The target was a bacterial nucleotidyltransferase domain-containing protein.

Target sequence: MKDTGLSVATINILVEAFSKYPEIDDVILYGSRAKGNYTSRSDIDLVVKGIISRHIISKILLDLDDSDILYSVDLQSYNDLKNQELIDHIDRVGIVLYKK

Starting nanobody, numbered sequentially like the target: QVQLVETGGGLVQPGGSLKLSCAASGSEFNVYLSGWYRQAPGKQRELVATMLFGGFAASEDSVKGRFTISRDNAKNTVYLQMNSLKPEDTAVYYCNALIKGDPPHPYWGQGTQVTVSS

Structure prediction before any mutation:
């Protein structure tokens, strides 16, 4: 069991929100919460795989803003990533939270 | 349709252990998440533990270190290992799953009673 610092309720909210979007193939948690070195104020850093437009990203973020999540969510499309060090980090330590 | 059935509840003394099982019936048990809730008399149902498709699991703080959720995909079964049980763990325990589909569909079991008393 990996310690991300996310409550069970927060995880369920995220997964339920993602399940509404058939465009999503995978959602992967990365960053400090995936490494286990988070603080109480750390963002939830997420990358999404699939046929993902900016419109879909915006809709997901709006849904999460309307939820009980208390953390800032950073959501990017995997296909838009340009930093190889970030891609390597995600591939190495990323935690899959959702899979279609 | 999927039916979830909980087993393994019962009466146990403080400090004891129980292992709950939640078995799914149906041709495919394909979930985004599955988990355990509990409800004590006169209280709201609360989420205890969850397990995602990829095997990632989390437990609520009050049971962390004592309760462990696990899954056997071949048997379509989710488990809750409950150790170091306390009287405040007394509740009806419910299995829940969010089943993949369009739209995705939540299912609940009927519950199993756990009573922790000397």
């Amino acid at each position: 069991m990996k310690d991300t610092g996310l409550s069970v309720a927060t995880i369920n909210i995220l997964v339920e929100a993602f399940s509404k979007y058939p465009e999503i193939d995978d959602v992967i948690l990365y960053g400090s919460r995936a490494k286990g070195n988070y603080t109480s104020r750390s963002d939830i850093d997420l990358v999404v795989k699939g046929i993902i437009s900016r419109h879909i990203i915006s809709k997901i973020l709006l849904d999460l803003d309307d939820s009980d999540i208390l953390y800032s969510v950073d959501l990017q499309s995997y296909n838009d990533l340009k930093n190889q060090e970030l891609i390597d980090h995600i591939d190495r330590v990323g935690i899959v939270l959702y899979k279609k | 349709q999927v039916q979830l059935v909980e087993t393994g509840g019962g009466l146990v003394q403080p400090g004891g252990s129980l292992k709950l099982s939640c078995a799914a019936s149906g041709s495919e048990f394909n979930v985004y998440l599955s988990g355990w809730y509990r409800q004590a008399p006169g209280k709201q149902r609360e989420l205890v533990a969850t397990m995602l498709f990829g095997g990632f699991a989390a437990s609520e703080d009050s049971v962390k270190g004592r309760f462990t959720i696990s899954r056997d995909n071949a048997k379509n079964t989710v488990y809750l290992q409950m150790n170091s049980l306390k009287p405040e763990d007394t509740a009806v325990y419910y299995c829940n799953a969010l089943i993949k589909g369009d739209p995705p569909h939540p299912y609940w079991g009927q519950g199993t009673q756990v009573t922790v008393s000397s």

Every structure here was computed rather than measured, as was every verdict on whether binding rose, fell or held.

## Mutant 1: L33D and F56L

With L33D in CDR1 and F56L in CDR2, the nanobody was predicted to grip the target more loosely than the baseline, the starting sequence. One replacement put a charge on a greasy position and the other removed an aromatic ring. Neither design settled into a reliable pose, so no contacts could explain the drop.

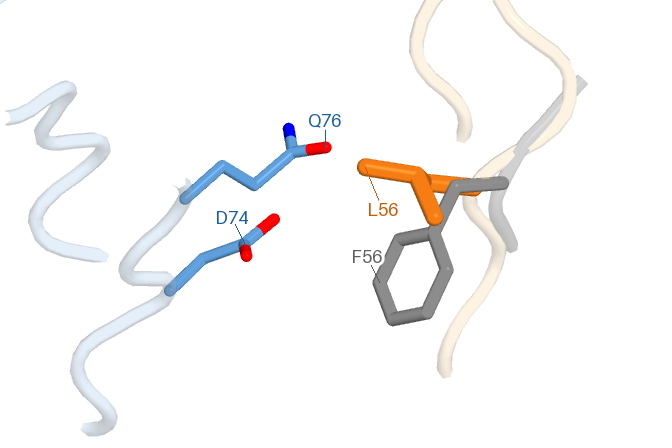
F56L near target Asp74 and Gln76, with the old binder overlaid on the new pose (old side chain gray, new orange, target residues blue). Only one of the repeated predictions is pictured each time, with dashes for its possible hydrogen bonds; the discussion ignores those that don't recur across predictions.

## Mutant 2: L52E

When L52E was made in CDR2, predicted affinity slipped. Glutamate is costly to shield from water without a polar partner, but the pose was too uncertain to show whether that mattered.

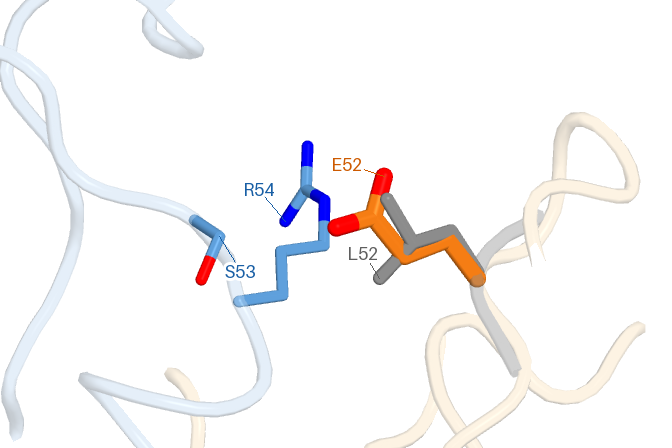
L52E near target Ser53 and Arg54, with the old binder overlaid on the new pose.

## Mutant 3: Y32L

Y32L left the nanobody a weaker predicted binder. This CDR1 position stayed hydrophobic but lost its ring and hydrogen-bonding hydroxyl. No dependable contacts were available for either residue.

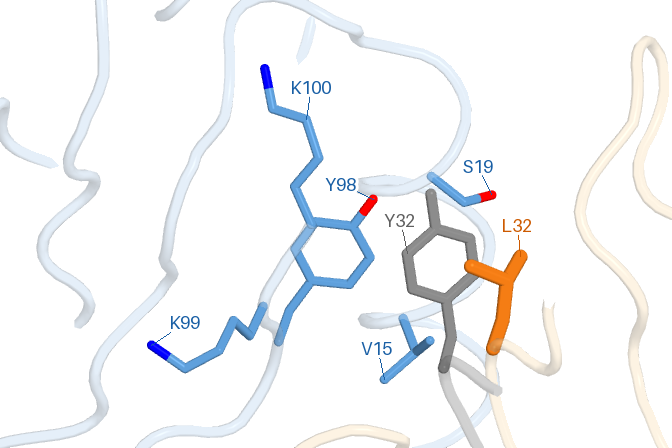
Y32L with target Val15, Ser19, Tyr98 and Lys100.

## Mutant 4: L33S

Carrying L33S, the nanobody was expected to bind more loosely. Serine is small and polar, so CDR1 may have missed leucine's nonpolar bulk, though the binding geometry remained unresolved.

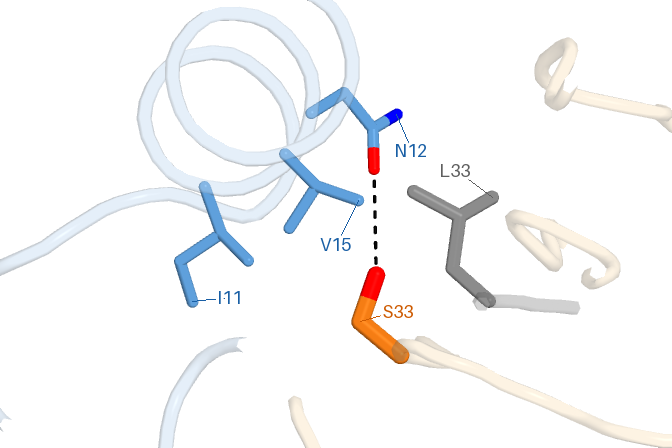
L33S with target Ile11, Asn12 and Val15.

## Mutant 5: L52F and A58L

Once L52F and A58L were made, the modelled grip was looser than the baseline's. Both enlarged hydrophobic side chains in CDR2. With two changes and no trustworthy pose, neither could be singled out.

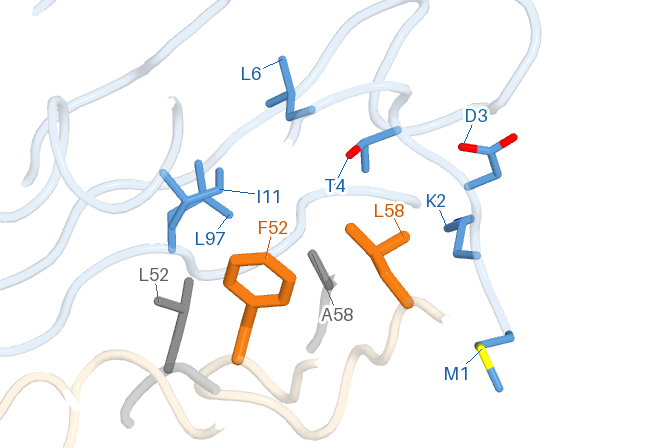
L52F and A58L with target Thr4, Leu6, Ile11 and Leu97.

## Mutant 6: L52D

With L52D, computed affinity fell. Aspartate is close to leucine in size but negatively charged. Contacts were again uncertain, although both acids tried here had now fared worse than leucine.

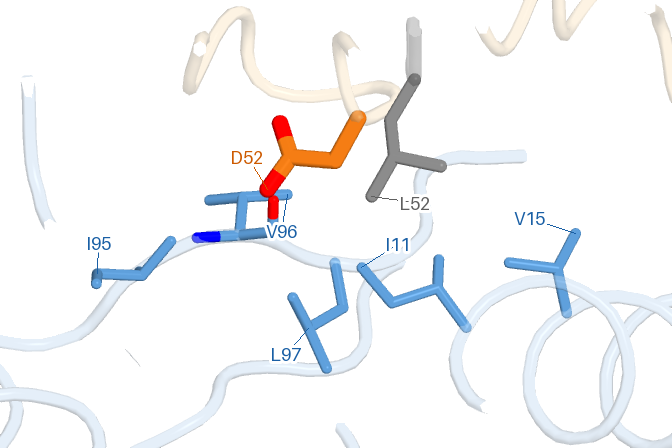
L52D with target Ile11, Val15, Val96 and Leu97.

## Mutant 7: Y32R and T50D

Y32R and T50D together made for a weaker binder in the prediction. They added a positive charge to CDR1 and a negative one to CDR2, and no convincing pose emerged to reveal partners for either.

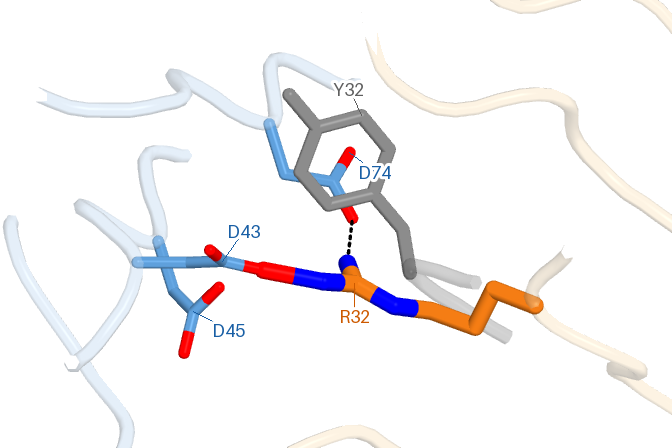
Y32R near target Asp43, Asp45 and Asp74, with the old binder overlaid on the new pose.

## Mutant 8: T50Y

The T50Y mutant was predicted to bind more loosely. Tyrosine kept a hydroxyl at this CDR2 position but moved it to the end of a bulky ring. Crowding was conceivable, though the uncertain pose could not confirm it.

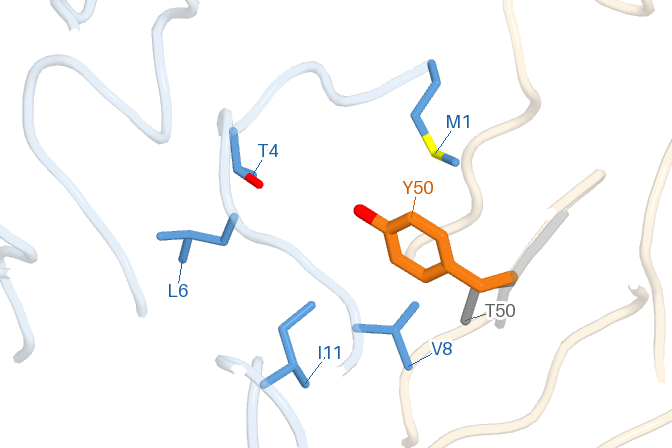
T50Y near target Leu6, Val8 and Ile11, with the old binder overlaid on the new pose.

## Mutant 9: Y32P

After Y32P, the nanobody was expected to hold the target less tightly than the baseline did. Proline removed the aromatic side chain and constrained the CDR1 backbone. The contacts remained unknown, but the result was consistent with a role for tyrosine's ring.

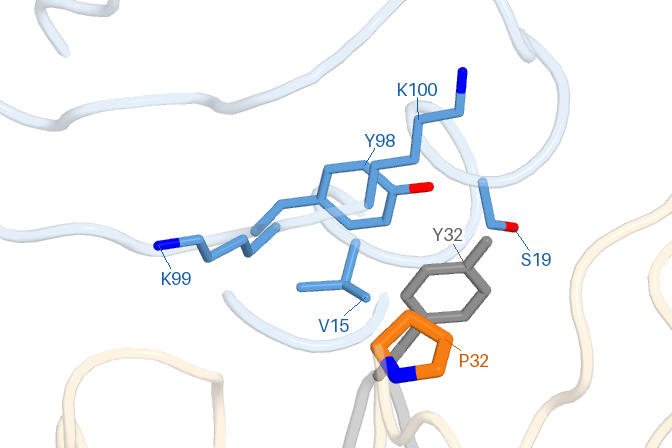
Y32P with target Val15, Ser19, Tyr98 and Lys100.

## Mutant 10: T50V and F56I

When T50V and F56I were combined in CDR2, predicted affinity dropped. Valine kept threonine's shape without its hydroxyl, while isoleucine replaced a flat ring with a branched chain. No firm pose showed which loss mattered.

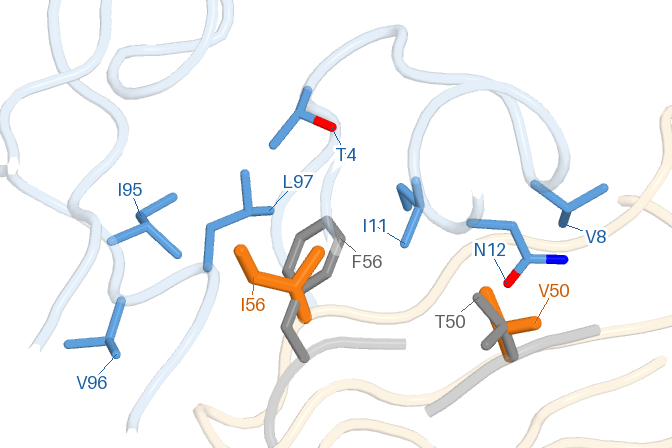
T50V and F56I with target Thr4, Val8, Ile11 and Asn12.

## Mutant 11: P104L

P104L produced a weaker computed binder. Losing proline may have made CDR3 more flexible and costlier to order on binding, but there were no reliable contacts to check.

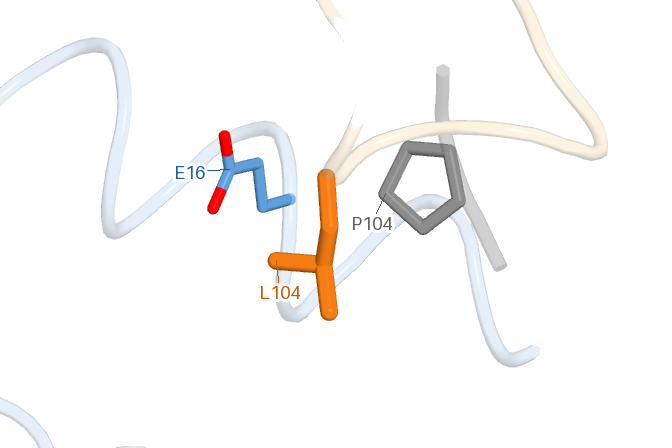
P104L near target Glu16, with the old binder overlaid on the new pose.

## Mutant 12: K100Q

With K100Q in place, binding was modelled as looser. This CDR3 side chain stayed polar but became shorter and neutral. The nanobody's placement was too doubtful to say whether reach or charge counted.

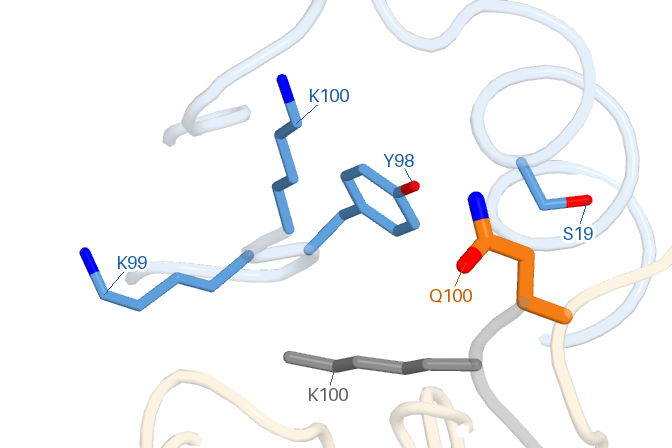
K100Q with target Ser19, Tyr98, Lys99 and Lys100.

## Mutant 13: F56L and P104A

Once F56L in CDR2 and P104A in CDR3 were made, the predicted grip loosened. One took away an aromatic ring and the other a backbone restraint, and the ill-defined pose could not separate their effects. The starting sequence remained the baseline.

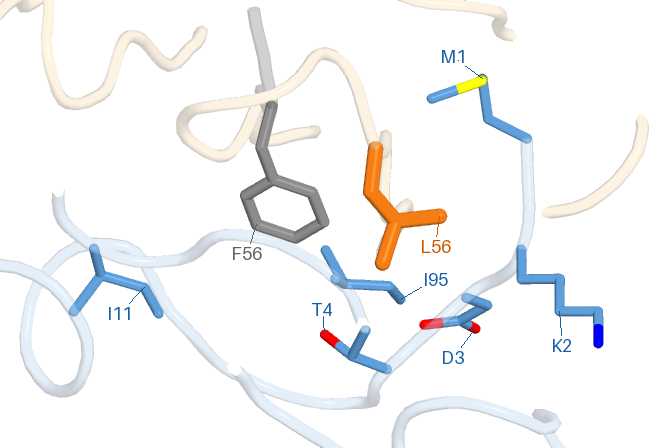
F56L with target Lys2, Thr4, Ile11 and Ile95.

## Mutant 14: P106K

When P106K was made in CDR3, predicted affinity climbed. The proline version had no reliable pose, whereas the new Lys106 formed a salt bridge with Glu16 on a target helix. Lysine's long, positively charged side chain suited that acid and plausibly helped anchor the loop. This mutant became the baseline.

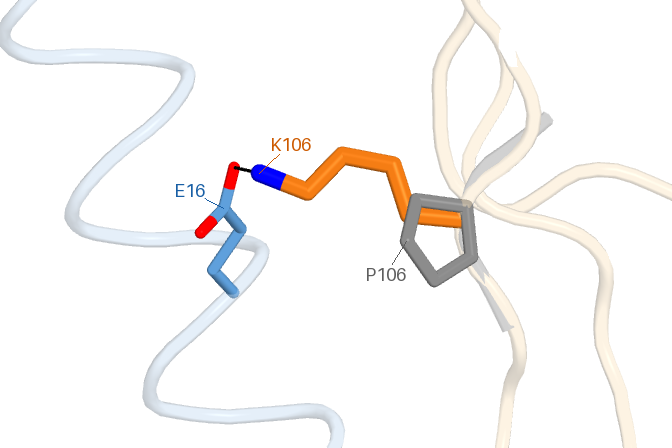
P106K with target Glu16.

## Mutant 15: G54N and F56Y

Adding G54N and F56Y to CDR2 left the nanobody a far stronger predicted binder. Gly54 had made no consistent contact, but Asn54 hydrogen-bonded to the backbone of Val96 in a target strand. The binder's Phe56 had rested against the target's Lys2, Thr4 and Ile11. Tyr56 gave up Lys2, kept the other two and added a hydrogen bond to Thr4.

Both replacements supplied a polar group where the target offered a partner, which probably explained the gain, although neither was tested alone. They joined P106K in the new baseline.

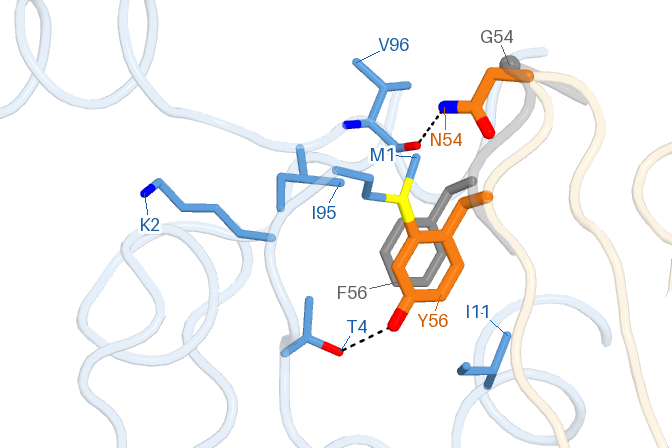
G54N and F56Y with target Lys2, Thr4, Ile11 and Val96.

## Mutant 16: N54F

The N54F mutant was expected to bind far more loosely than the baseline. In CDR2, Phe54 lay against the target's Val96 and Lys99 but lost asparagine's hydrogen bond to the Val96 backbone. Extra nonpolar contact apparently could not make up for that bond, so Asn54 stayed.

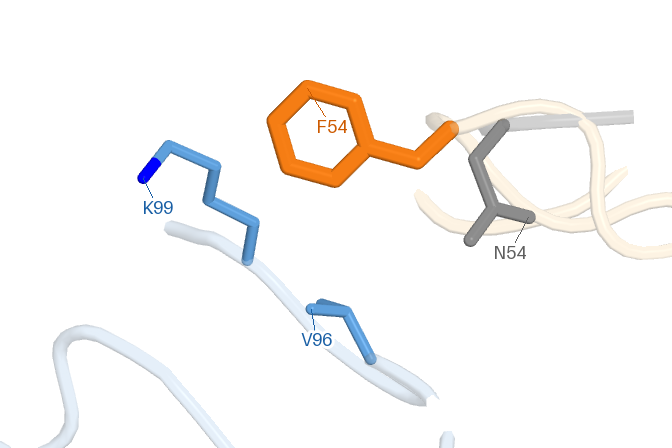
N54F with target Val96 and Lys99.

## Mutant 17: L98G

After L98G in CDR3, the modelled grip was far looser than the baseline's. The binder's Leu98 had packed against the target's Glu16, while glycine, with no side chain, made no lasting contact.

The changes reached CDR1 too. The binder's Tyr32 lost its hydrogen bond to target Tyr98 and its contact with target Lys100, and binder Leu33 lost touch with target Asn12. New contacts, from binder Tyr32 to target Val15 and binder Pro104 to target Glu16, did not appear to compensate. Leucine's bulk may have been supporting both loops, and it was kept.

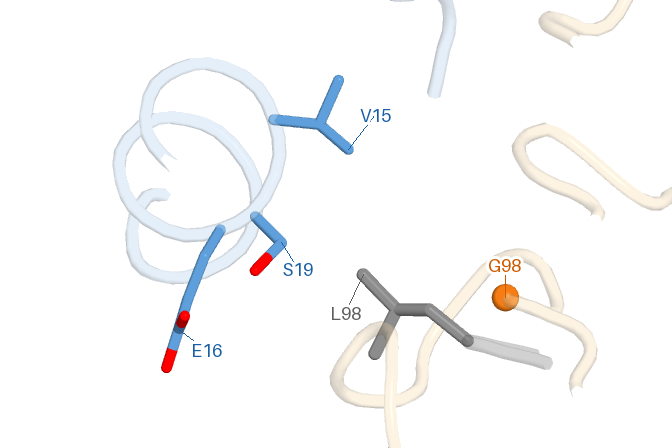
L98G with target Val15, Glu16 and Ser19.

## What the predictions favored

The best design was mutant 15, carrying G54N, F56Y and P106K. It was predicted to bind far better than the start, with moderate confidence in its modelled interface.

Final sequence: QVQLVETGGGLVQPGGSLKLSCAASGSEFNVYLSGWYRQAPGKQRELVATMLFNGYAASEDSVKGRFTISRDNAKNTVYLQMNSLKPEDTAVYYCNALIKGDPPHKYWGQGTQVTVSS

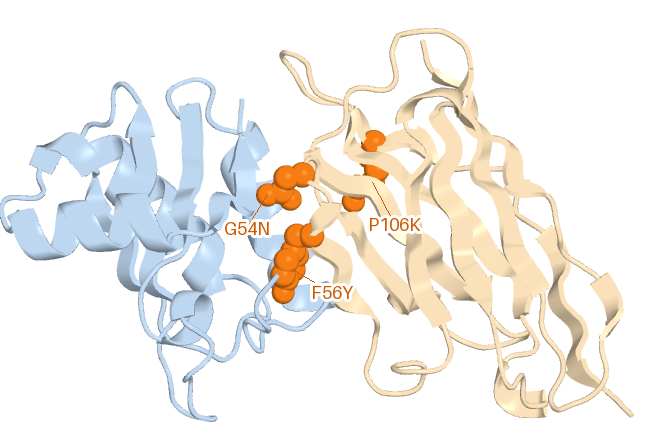
The whole final complex, with the target pale blue, the binder pale orange and the side chains that differ from the start as orange spheres.

Along the target's helix, the predictions favored a positive charge at binder position 106 to pair with Glu16, and leucine's bulk at 98 to pack against the same residue. The binder's Leu33 covered target Asn12 and Val15, and its Pro104 met Ser19. Its compact, polar Thr50 hydrogen-bonded to Asn12 and touched Val8, which framework residues Leu47 and Glu60 also contacted.

Around the target's strand and nearby loops, they favored hydrogen bonds set among nonpolar contacts. The binder's Asn54 bonded to the Val96 backbone, its Lys100 to the Lys99 backbone, and its Tyr32 and Tyr56 to target Tyr98 and Thr4, respectively. Binder Leu52 packed against target Ile11 and Leu97, while binder Phe53 lay across target Val96, Tyr98 and Lys99.

The clearest things to avoid in the binder were phenylalanine at 54 and glycine at 98. With less structural evidence, the predictions also disfavored acids at 52, serine at 33, tyrosine at 50, leucine at 104, glutamine at 100 and loss of the ring at 32. Overall, they favored keeping the existing hydrophobic packing and adding polar or charged groups where the target had a partner waiting.